A phenylalanine on a helix, next to a short strand carrying an arginine and a second phenylalanine, marked the site on Bacillus nucleoside 2-deoxyribosyltransferase. The binder was a 115-residue nanobody, numbered here sequentially along its chain rather than by an antibody scheme. All structures and mutation effects were inferred by computation, and none was measured.

Target sequence: MKFYIASSFQNRDLVRVATFLFSQNDFIQAYDWTMNEKAATFEELRYIGEEAKQGIMDADFVVMILPAGKGSHLELGMAMALNKRIYLYSPDEDIYHMDKTITYYFLPELRPFVGQLADFISFVIKCENNNVVLH

Starting nanobody: QVQLVESGGALVQPGGSLRLSCAASGFTSSNEFMRWYRQAPGKEREWVAGMNLVVDTTSYEDSVKGRFTISRDDARNTVYLQMNSLKPEDTAVYYCNVFSNGYYWGQGTQVTVSS

The predicted pose of the binder on its target:
């Protein structure tokens, strides 16, 4: 099973922890954008965009770790349009507040989770293992 | 057929307690999350508490932390909201929301906290 993680660059350390935990459970990362340096040219931006797009296309499921930026929300949109299984992690309850949430977080394609990262990873692993068995 | 039935709403004095129930039946998929929302007159529906039924974790809106407790009884396919130290601000219609291959809502139960 391949996964793609969407998040902000400020969350690099959380994304790397999540990647490690998924890898310990035999999941394969489709694209590791946390290894990128800041783009200095438009050609570098295009390359990063192409790799991210391909990573989402290759993924069996997509994980979004909040807080996240504009690029990550674009990636969420691509994952939704491609009918990927989507898991949404928030460290706090902000996603449930009308003044802090967005409309897409509650579509049936998304499985939101609030709490500790380790519990979220366990949730995703259990759901994906059941999906393989049931499907 | 799928049913969600909330119960336990009542009139209670400030400082009192109530336990709400959300009984689920007719679902063909596993229930993954269960949430409580409430709507006071003239206000938007707001999230109160949630439980992830896959990993048994809970979360609470700040104004209810320490007063409200969500729990489950898998044998009855029911989730509870224990509400203690009730305040007039807790007056609302309380709804349960279940995710089981899609989102489902109950019809709501009225909680009134008044002296």
């Amino acid at each position: 099973m391949k996964f793609y993680i969407a998040s902000s660059f400020q969350n690099r350390d959380l994304v790397r922890v999540a990647t490690f935990l998924f890898s310990q459970n035999d999941f394969i990362q489709a694209y590791d954008w946390t290894m990128n340096e800041k783009a200095a040219t438009f050609e570098e931006l295009r390359y990063i965009g192409e790799e991210a797009k391909q990573g989402i296309m290759d993924a069996d499921f997509v994980v979004m770790i909040l807080p996240a930026g504009k690029g990550s929300h674009l990636e969420l949109g691509m994952a939704m349009a491609l009918n990927k299984r989507i898991y949404l992690y928030s460290p706090d309850e902000d996603i449930y507040h009308m003044d802090k949430t967005i409309t897409y977080y509650f579509l049936p394609e998304l499985r939101p989770f609030v709490g500790q990262l380790a519990d979220f990873i366990s949730f995703v692993i259990k759901c994906e293992n059941n999906n393989v068995v049931l499907h | 057929q799928v049913q969600l039935v909330e119960s336990g709403g009542a009139l209670v004095q400030p400082g009192g307690s109530l336990r709400l129930s959300c009984a689920a039946s007719g679902f063909t998929s596993s229930n993954e999350f269960m949430r409580w929302y409430r709507q006071a007159p003239g206000k938007e529906r707001e999230w109160v508490a949630g439980m992830n039924l896959v990993v048994d974790t809970t979360s609470y809106e700040d104004s209810v932390k320490g007063r409200f407790t969500i729990s489950r009884d898998d044998a009855r396919n029911t989730v509870y909201l224990q509400m203690n130290s009730l305040k007039p601000e807790d007056t609302a219609v309380y709804y349960c929301n279940v995710f089981s291959n899609g989102y489902y809502w109950g019809q709501g139960t009225q909680v009134t906290v008044s002296s």

In the starting model, the nanobody's CDR1 met target Y96, R111, P112 and the helical phenylalanine, F123. CDR2 covered the strand and helix around target F113 and F123, CDR3 reached target P108 and R111, and the framework lay against target E93 and Y96. Each mutant was built on, and compared with, the best design so far, called the incumbent.

## Mutant 1: E32K

The binder bearing E32K was predicted to engage the target far less tightly than the starting design did. In CDR1, E32 had formed a salt bridge with target R111. Lysine put a positive charge in its place, so repulsion was a plausible cause, although the mutant could not be placed reliably on the target.

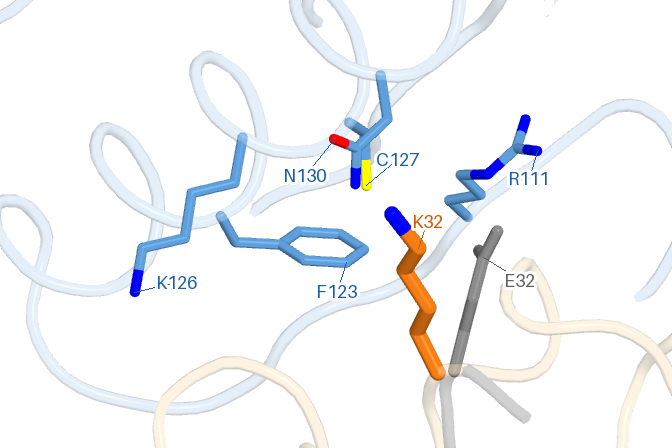
E32K overlaid on the earlier pose, with the old side chain gray, the new one orange and target residues, including R111 and F123, blue. Throughout, dashed lines are the polar contacts of just the one model drawn; a bond that most other predictions lack is treated as absent in the text.

## Mutant 2: V54Q+F99L

Our calculations indicated that V54Q+F99L strongly disfavored complex formation. V54 in CDR2 had rested against target F123 and K126, and F99 in CDR3 against target P108 and R111. A polar amide at the first site or loss of the ring at the second may have spoiled the packing, but no dependable pose emerged.

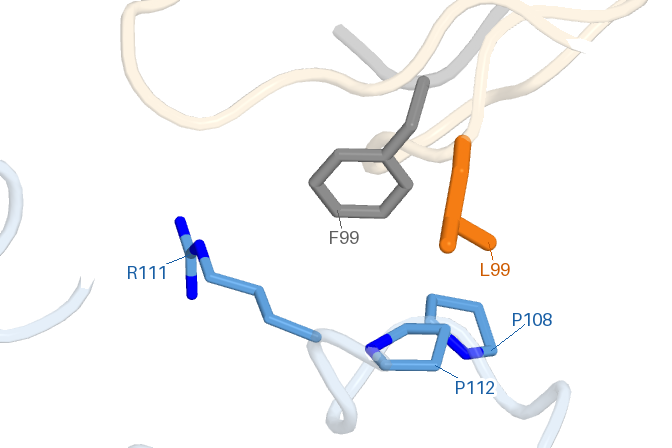
F99L superimposed on the earlier pose beside target P108, R111 and P112.

## Mutant 3: N31L+F33E+T57V

N31L+F33E+T57V left the nanobody a much weaker predicted binder. In CDR1, N31 had made no consistent contact, while F33 had lain against target R111, P112 and F123. T57 in CDR2 had touched target D119. Burying a carboxylate where the ring had been was possibly costly, but the pose was uncertain and no mutation could be singled out.

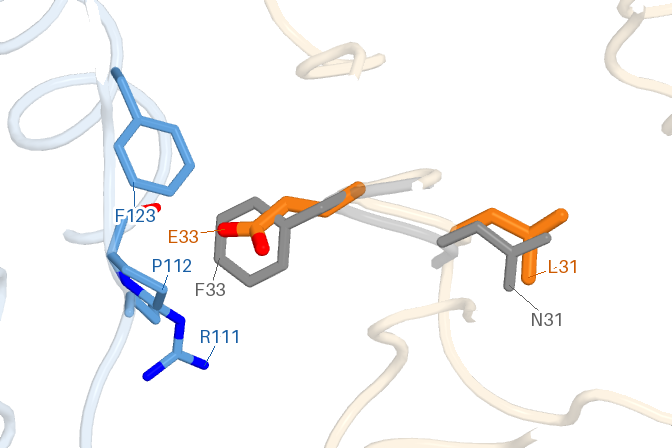
F33E and N31L laid onto the earlier pose near target R111, P112 and F123.

## Mutant 4: Y103L

Y103L: a far worse binder, by prediction. The CDR3 tyrosine had leaned on target P108, and aromatic faces often pair well with proline rings. The mutant had no trustworthy pose, but this single change suggested that a hydrophobic side chain alone was not enough here.

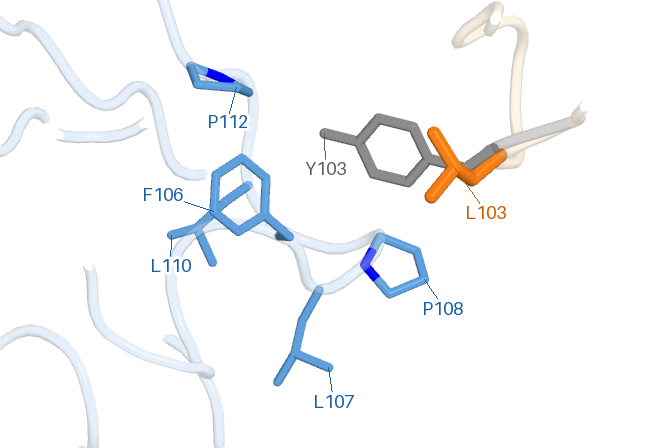
Y103L overlaid on the earlier pose, with target F106, L107 and P108.

## Mutant 5: F33I+F99W

The binder bearing F33I+F99W was expected to engage the target less tightly than the incumbent did. Both binder phenylalanines had touched target R111 and a neighboring proline. The replacements were also hydrophobic, so their shapes may have fitted poorly, though their contacts could not be resolved.

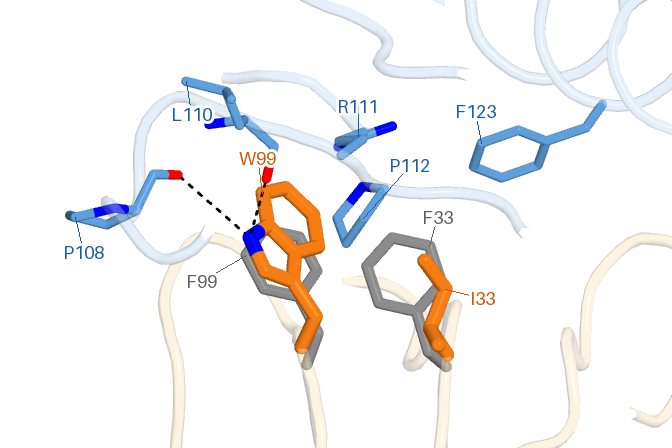
F99W and F33I with target P108, R111, P112 and F123.

## Mutant 6: F33M+R35L+F99L

Calculations indicated that F33M+R35L+F99L weighed heavily against complex formation. Besides removing the same two rings, it replaced CDR1's R35, which had lain against target Y96 and hydrogen-bonded to it. A leucine side chain could not supply that bond, but with three changes and no reliable pose, the cause stayed open.

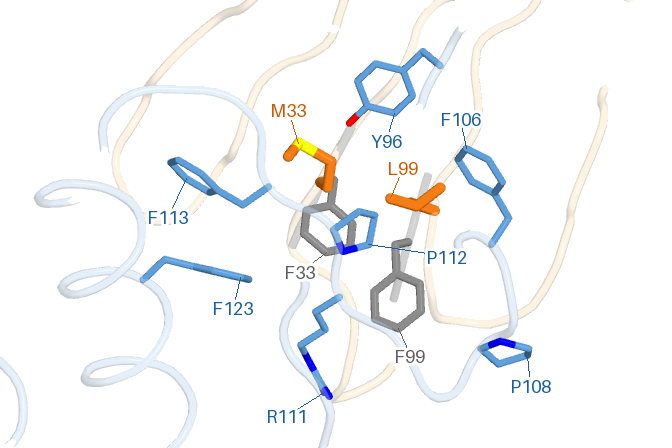
F99L and F33M placed on the earlier pose among target Y96, P108, R111 and F123.

## Mutant 7: R35W+S59H

R35W+S59H made the nanobody a far weaker binder in the model. Binder R35 had bonded to target Y96, and the small S59 in CDR2 had sat against target V114. Two bulky rings may have crowded this area, although the mutant's placement was too uncertain to tell. The starting design remained the incumbent.

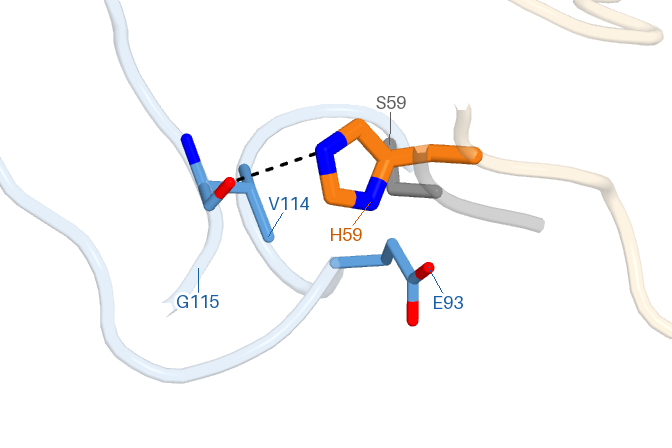
S59H beside target E93, V114 and G115.

## Mutant 8: F33Q+S59T+F99H

F33Q+S59T+F99H: a better predicted binder, and the new incumbent. Binder Q33 traded the ring's packing for a hydrogen bond to the backbone of target P112. Binder T59 still touched target V114, and binder H99 kept target R111 while leaving P108. A close approach of like charges, binder D62 and target E93, also disappeared. Glutamine's neutral amide may have suited the exposed backbone better than the glutamate, isoleucine or methionine tried earlier, but no mutant isolated its effect.

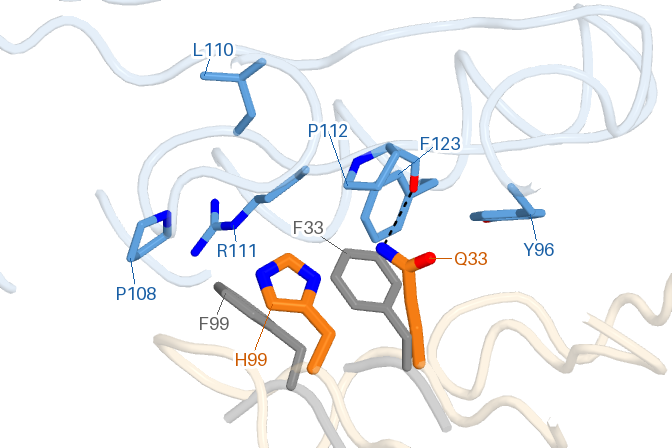
F33Q and F99H with target P108, R111, P112 and F123.

## Mutant 9: E32D

With E32D, the binder was predicted to engage the target about as tightly as the incumbent did. The shorter acid preserved the salt bridge to target R111 and also touched target F123. Charge seemed to matter more than length in this pose, and E32 was retained.

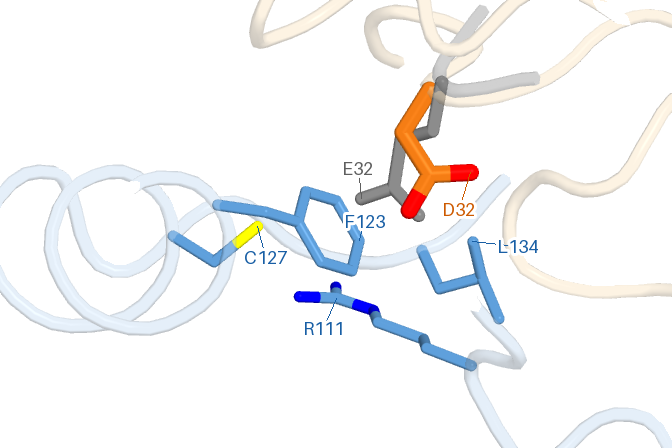
E32D near target R111 and F123.

## Mutant 10: N52I+V55I+H99A

Our calculations indicated that N52I+V55I+H99A disfavored complex formation. In CDR2, N52 and V55 had both touched target F113 and F123. The mutant adopted a different pose, in which I52 met target F113 and D119, while I55 left both rings and lay against target D119, S122 and K126. Binder A99 touched target Y96 instead of R111. Poorer coverage of the aromatic pair may have contributed.

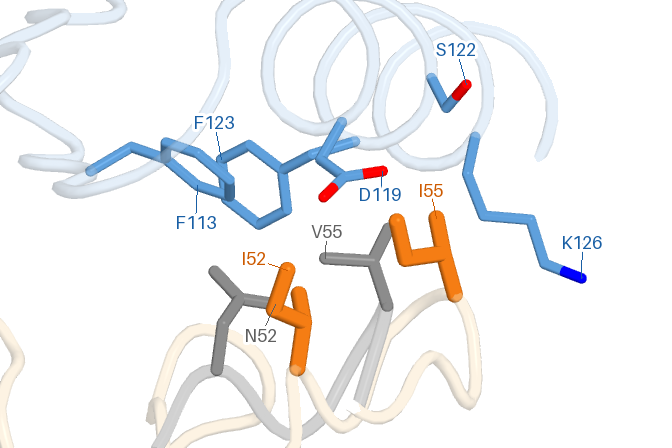
V55I and N52I with target F113, D119, S122, F123 and K126.

## Mutant 11: T59Y

T59Y left the nanobody about an equally good binder in the model. The tyrosine kept contact with target V114 and added packing and a hydrogen bond with target Y96, while binder H99 bonded to the backbone of target P108. Binder D62 again approached target E93. The extra contacts brought no clear gain, and T59 stayed.

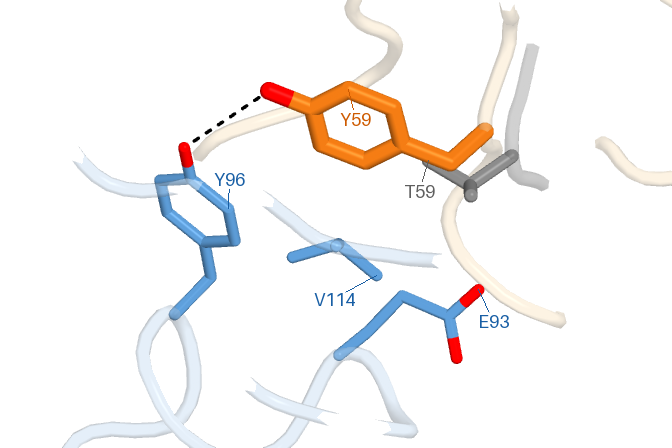
T59Y beside target E93, Y96 and V114.

## Mutant 12: R35S

R35S: a better binder by calculation, and it was carried forward. Serine gave up the arginine's hydrogen bond and packing with target Y96 and found no lasting partner. Binder H99 also lost target R111, and binder D62 moved near target E93. These contacts did not explain the improvement.

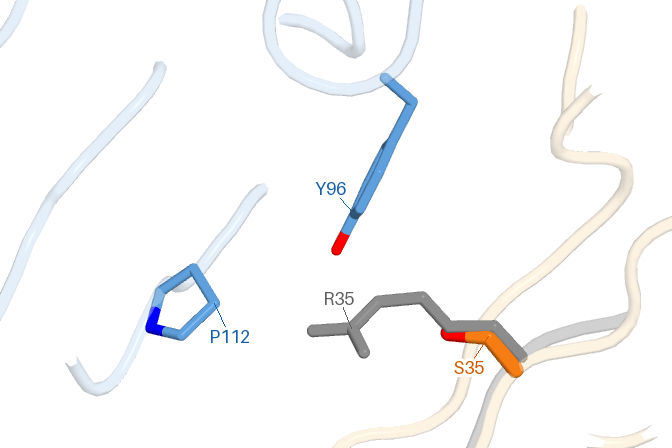
R35S with target Y96 and P112.

## Mutant 13: V54F+T59Y+Y103K

The binder bearing V54F+T59Y+Y103K was modelled as engaging the target less tightly than the incumbent did. In a shifted pose, binder F54 met target F113, S122 and F123. Binder Y59 spread over target E93, Y96 and V114 but lacked threonine's bond to the V114 backbone, which binder N52 now reached. Binder K103 held no stable contact where tyrosine had covered target F106 and P108, and the salt bridge from binder E32 to target R111 broke. The losses apparently outweighed the gains.

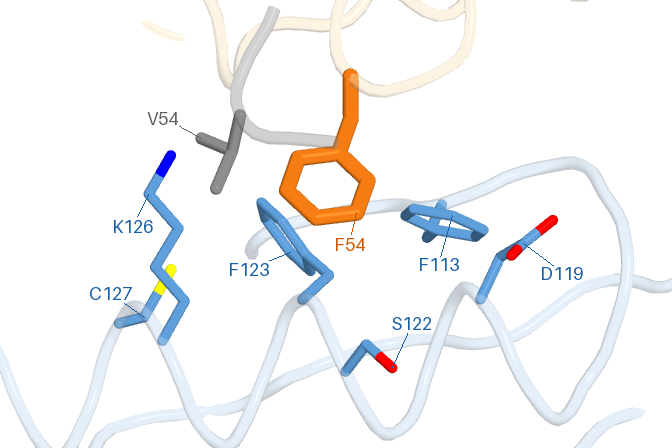
V54F among target F113, S122, F123 and K126.

## Mutant 14: V55E

By our calculations, V55E disfavored complex formation. Glutamate kept valine's packing partners and added a salt bridge to target K126, plus hydrogen bonds to target S122 and the F123 backbone. However, it sat near the acidic target D119, and binder Q33 lost its bond to target P112. Repulsion and the cost of stripping water from a charge may have exceeded the value of the new bonds.

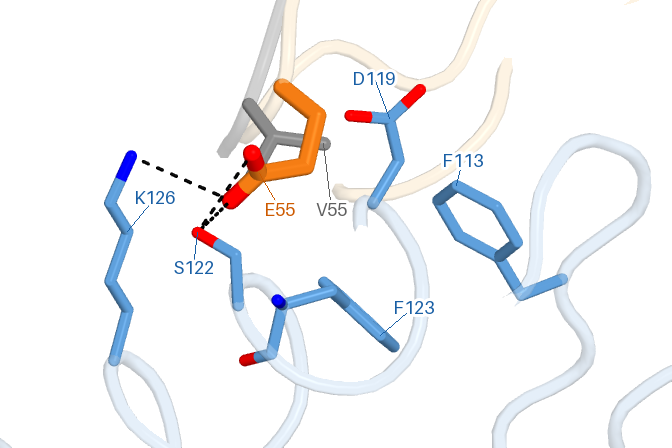
V55E with target F113, D119, S122, F123 and K126.

## Mutant 15: N52F+V54A+V55L

N52F+V54A+V55L left the nanobody a much weaker predicted binder. These CDR2 residues had together covered target F113, S122, F123 and K126. Enlarging two and shrinking the third perhaps disrupted a close fit, but no credible pose was available to confirm it.

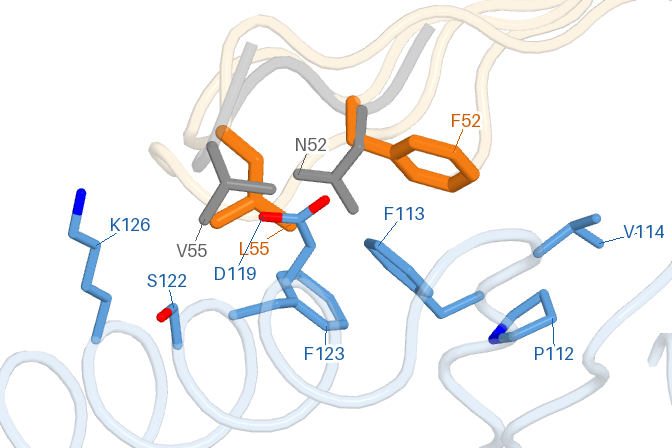
V55L and N52F overlaid on the earlier pose near target F113, S122 and F123.

## Mutant 16: N52H+V55T+T57F

N52H+V55T+T57F: a far worse binder, as computed. Binder N52 and V55 had faced the target's aromatic pair, and binder T57 had touched target D119. A hydroxyl beside the rings, or greater bulk at 52 and 57, could have been responsible, though the new contacts remained undetermined.

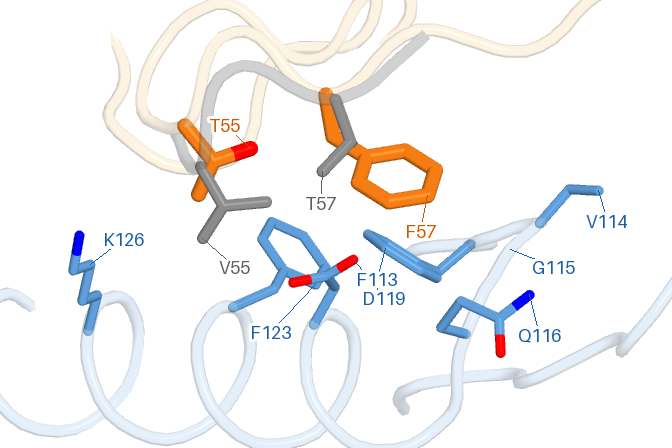
V55T and T57F superimposed on the earlier pose beside target F113, D119 and F123.

## Mutant 17: E32Y+S35R

The binder bearing E32Y+S35R was predicted to engage the target more tightly than the incumbent did, and replaced it. The pose shifted. Binder Y32 gave up the salt bridge to target R111, lay against target P112 and F123, and took over the P112 backbone bond, while binder Q33 bonded to the backbone of target V114. The restored R35 regained target Y96 and added a salt bridge to target E93.

Binder Y37 and H99 gained hydrogen bonds to target E93 and Y96, respectively, while binder W47 left target Y96 and binder N52 left target F123. Since removing R35 had helped earlier, its value may have depended on the pose, or Y32 may have supplied the whole gain.

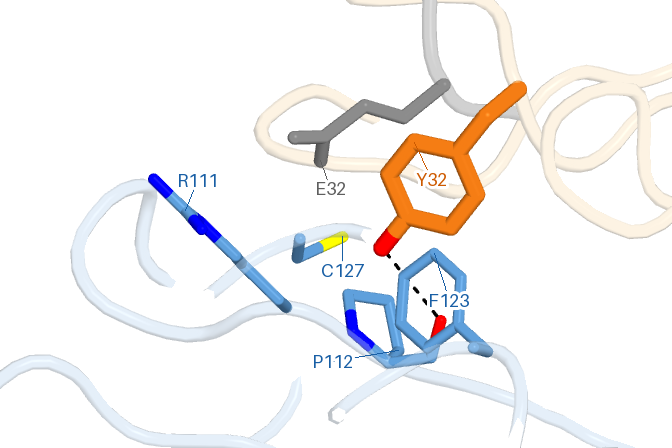
E32Y with target R111, P112, F123 and C127.

## The resulting design

Mutant 17 was the best overall, differing from the start by E32Y+F33Q+S59T+F99H. Its predicted binding was far better than the starting design's, and its interface was modelled with moderate confidence.

Final sequence: QVQLVESGGALVQPGGSLRLSCAASGFTSSNYQMRWYRQAPGKEREWVAGMNLVVDTTTYEDSVKGRFTISRDDARNTVYLQMNSLKPEDTAVYYCNVHSNGYYWGQGTQVTVSS

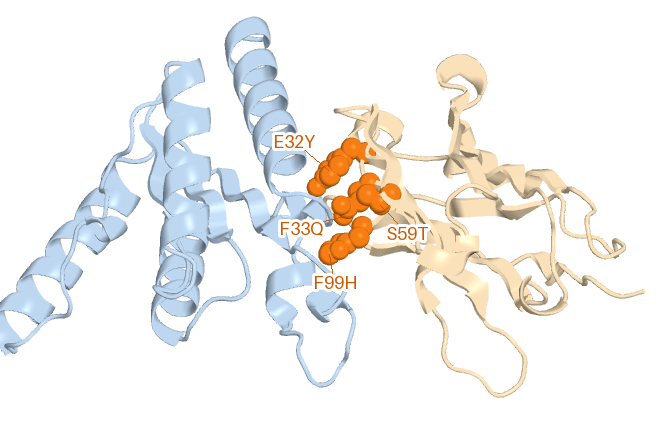
The final complex, with the target pale blue, the binder pale orange and side chains that differ from the start as orange spheres.

## What the predictions favored

Along the target strand from P112 to V114, the predictions favored neutral CDR1 side chains able to hydrogen-bond to backbone, namely Y32 and Q33. In the earlier pose, either acid served at binder position 32 opposite target R111. Around target E93 and Y96, the best design used the hydrogen-bonding R35, Y37 and H99, although serine was preferred at 35 while E32 was present.

Over target F113 and the helix bearing F123, the models favored compact, uncharged CDR2 residues: N52, V54, V55 and T57. Every mutant that altered this set fared worse, though only V55E was tested alone. Near the target's Y96, F106 and P108, they favored keeping the aromatic Y103 in CDR3.

The predictions argued against lysine at binder position 32, an acid at 55, added bulk across 52 to 57 and loss of the ring at 103. Additional contacts alone were a poor guide to better predicted binding.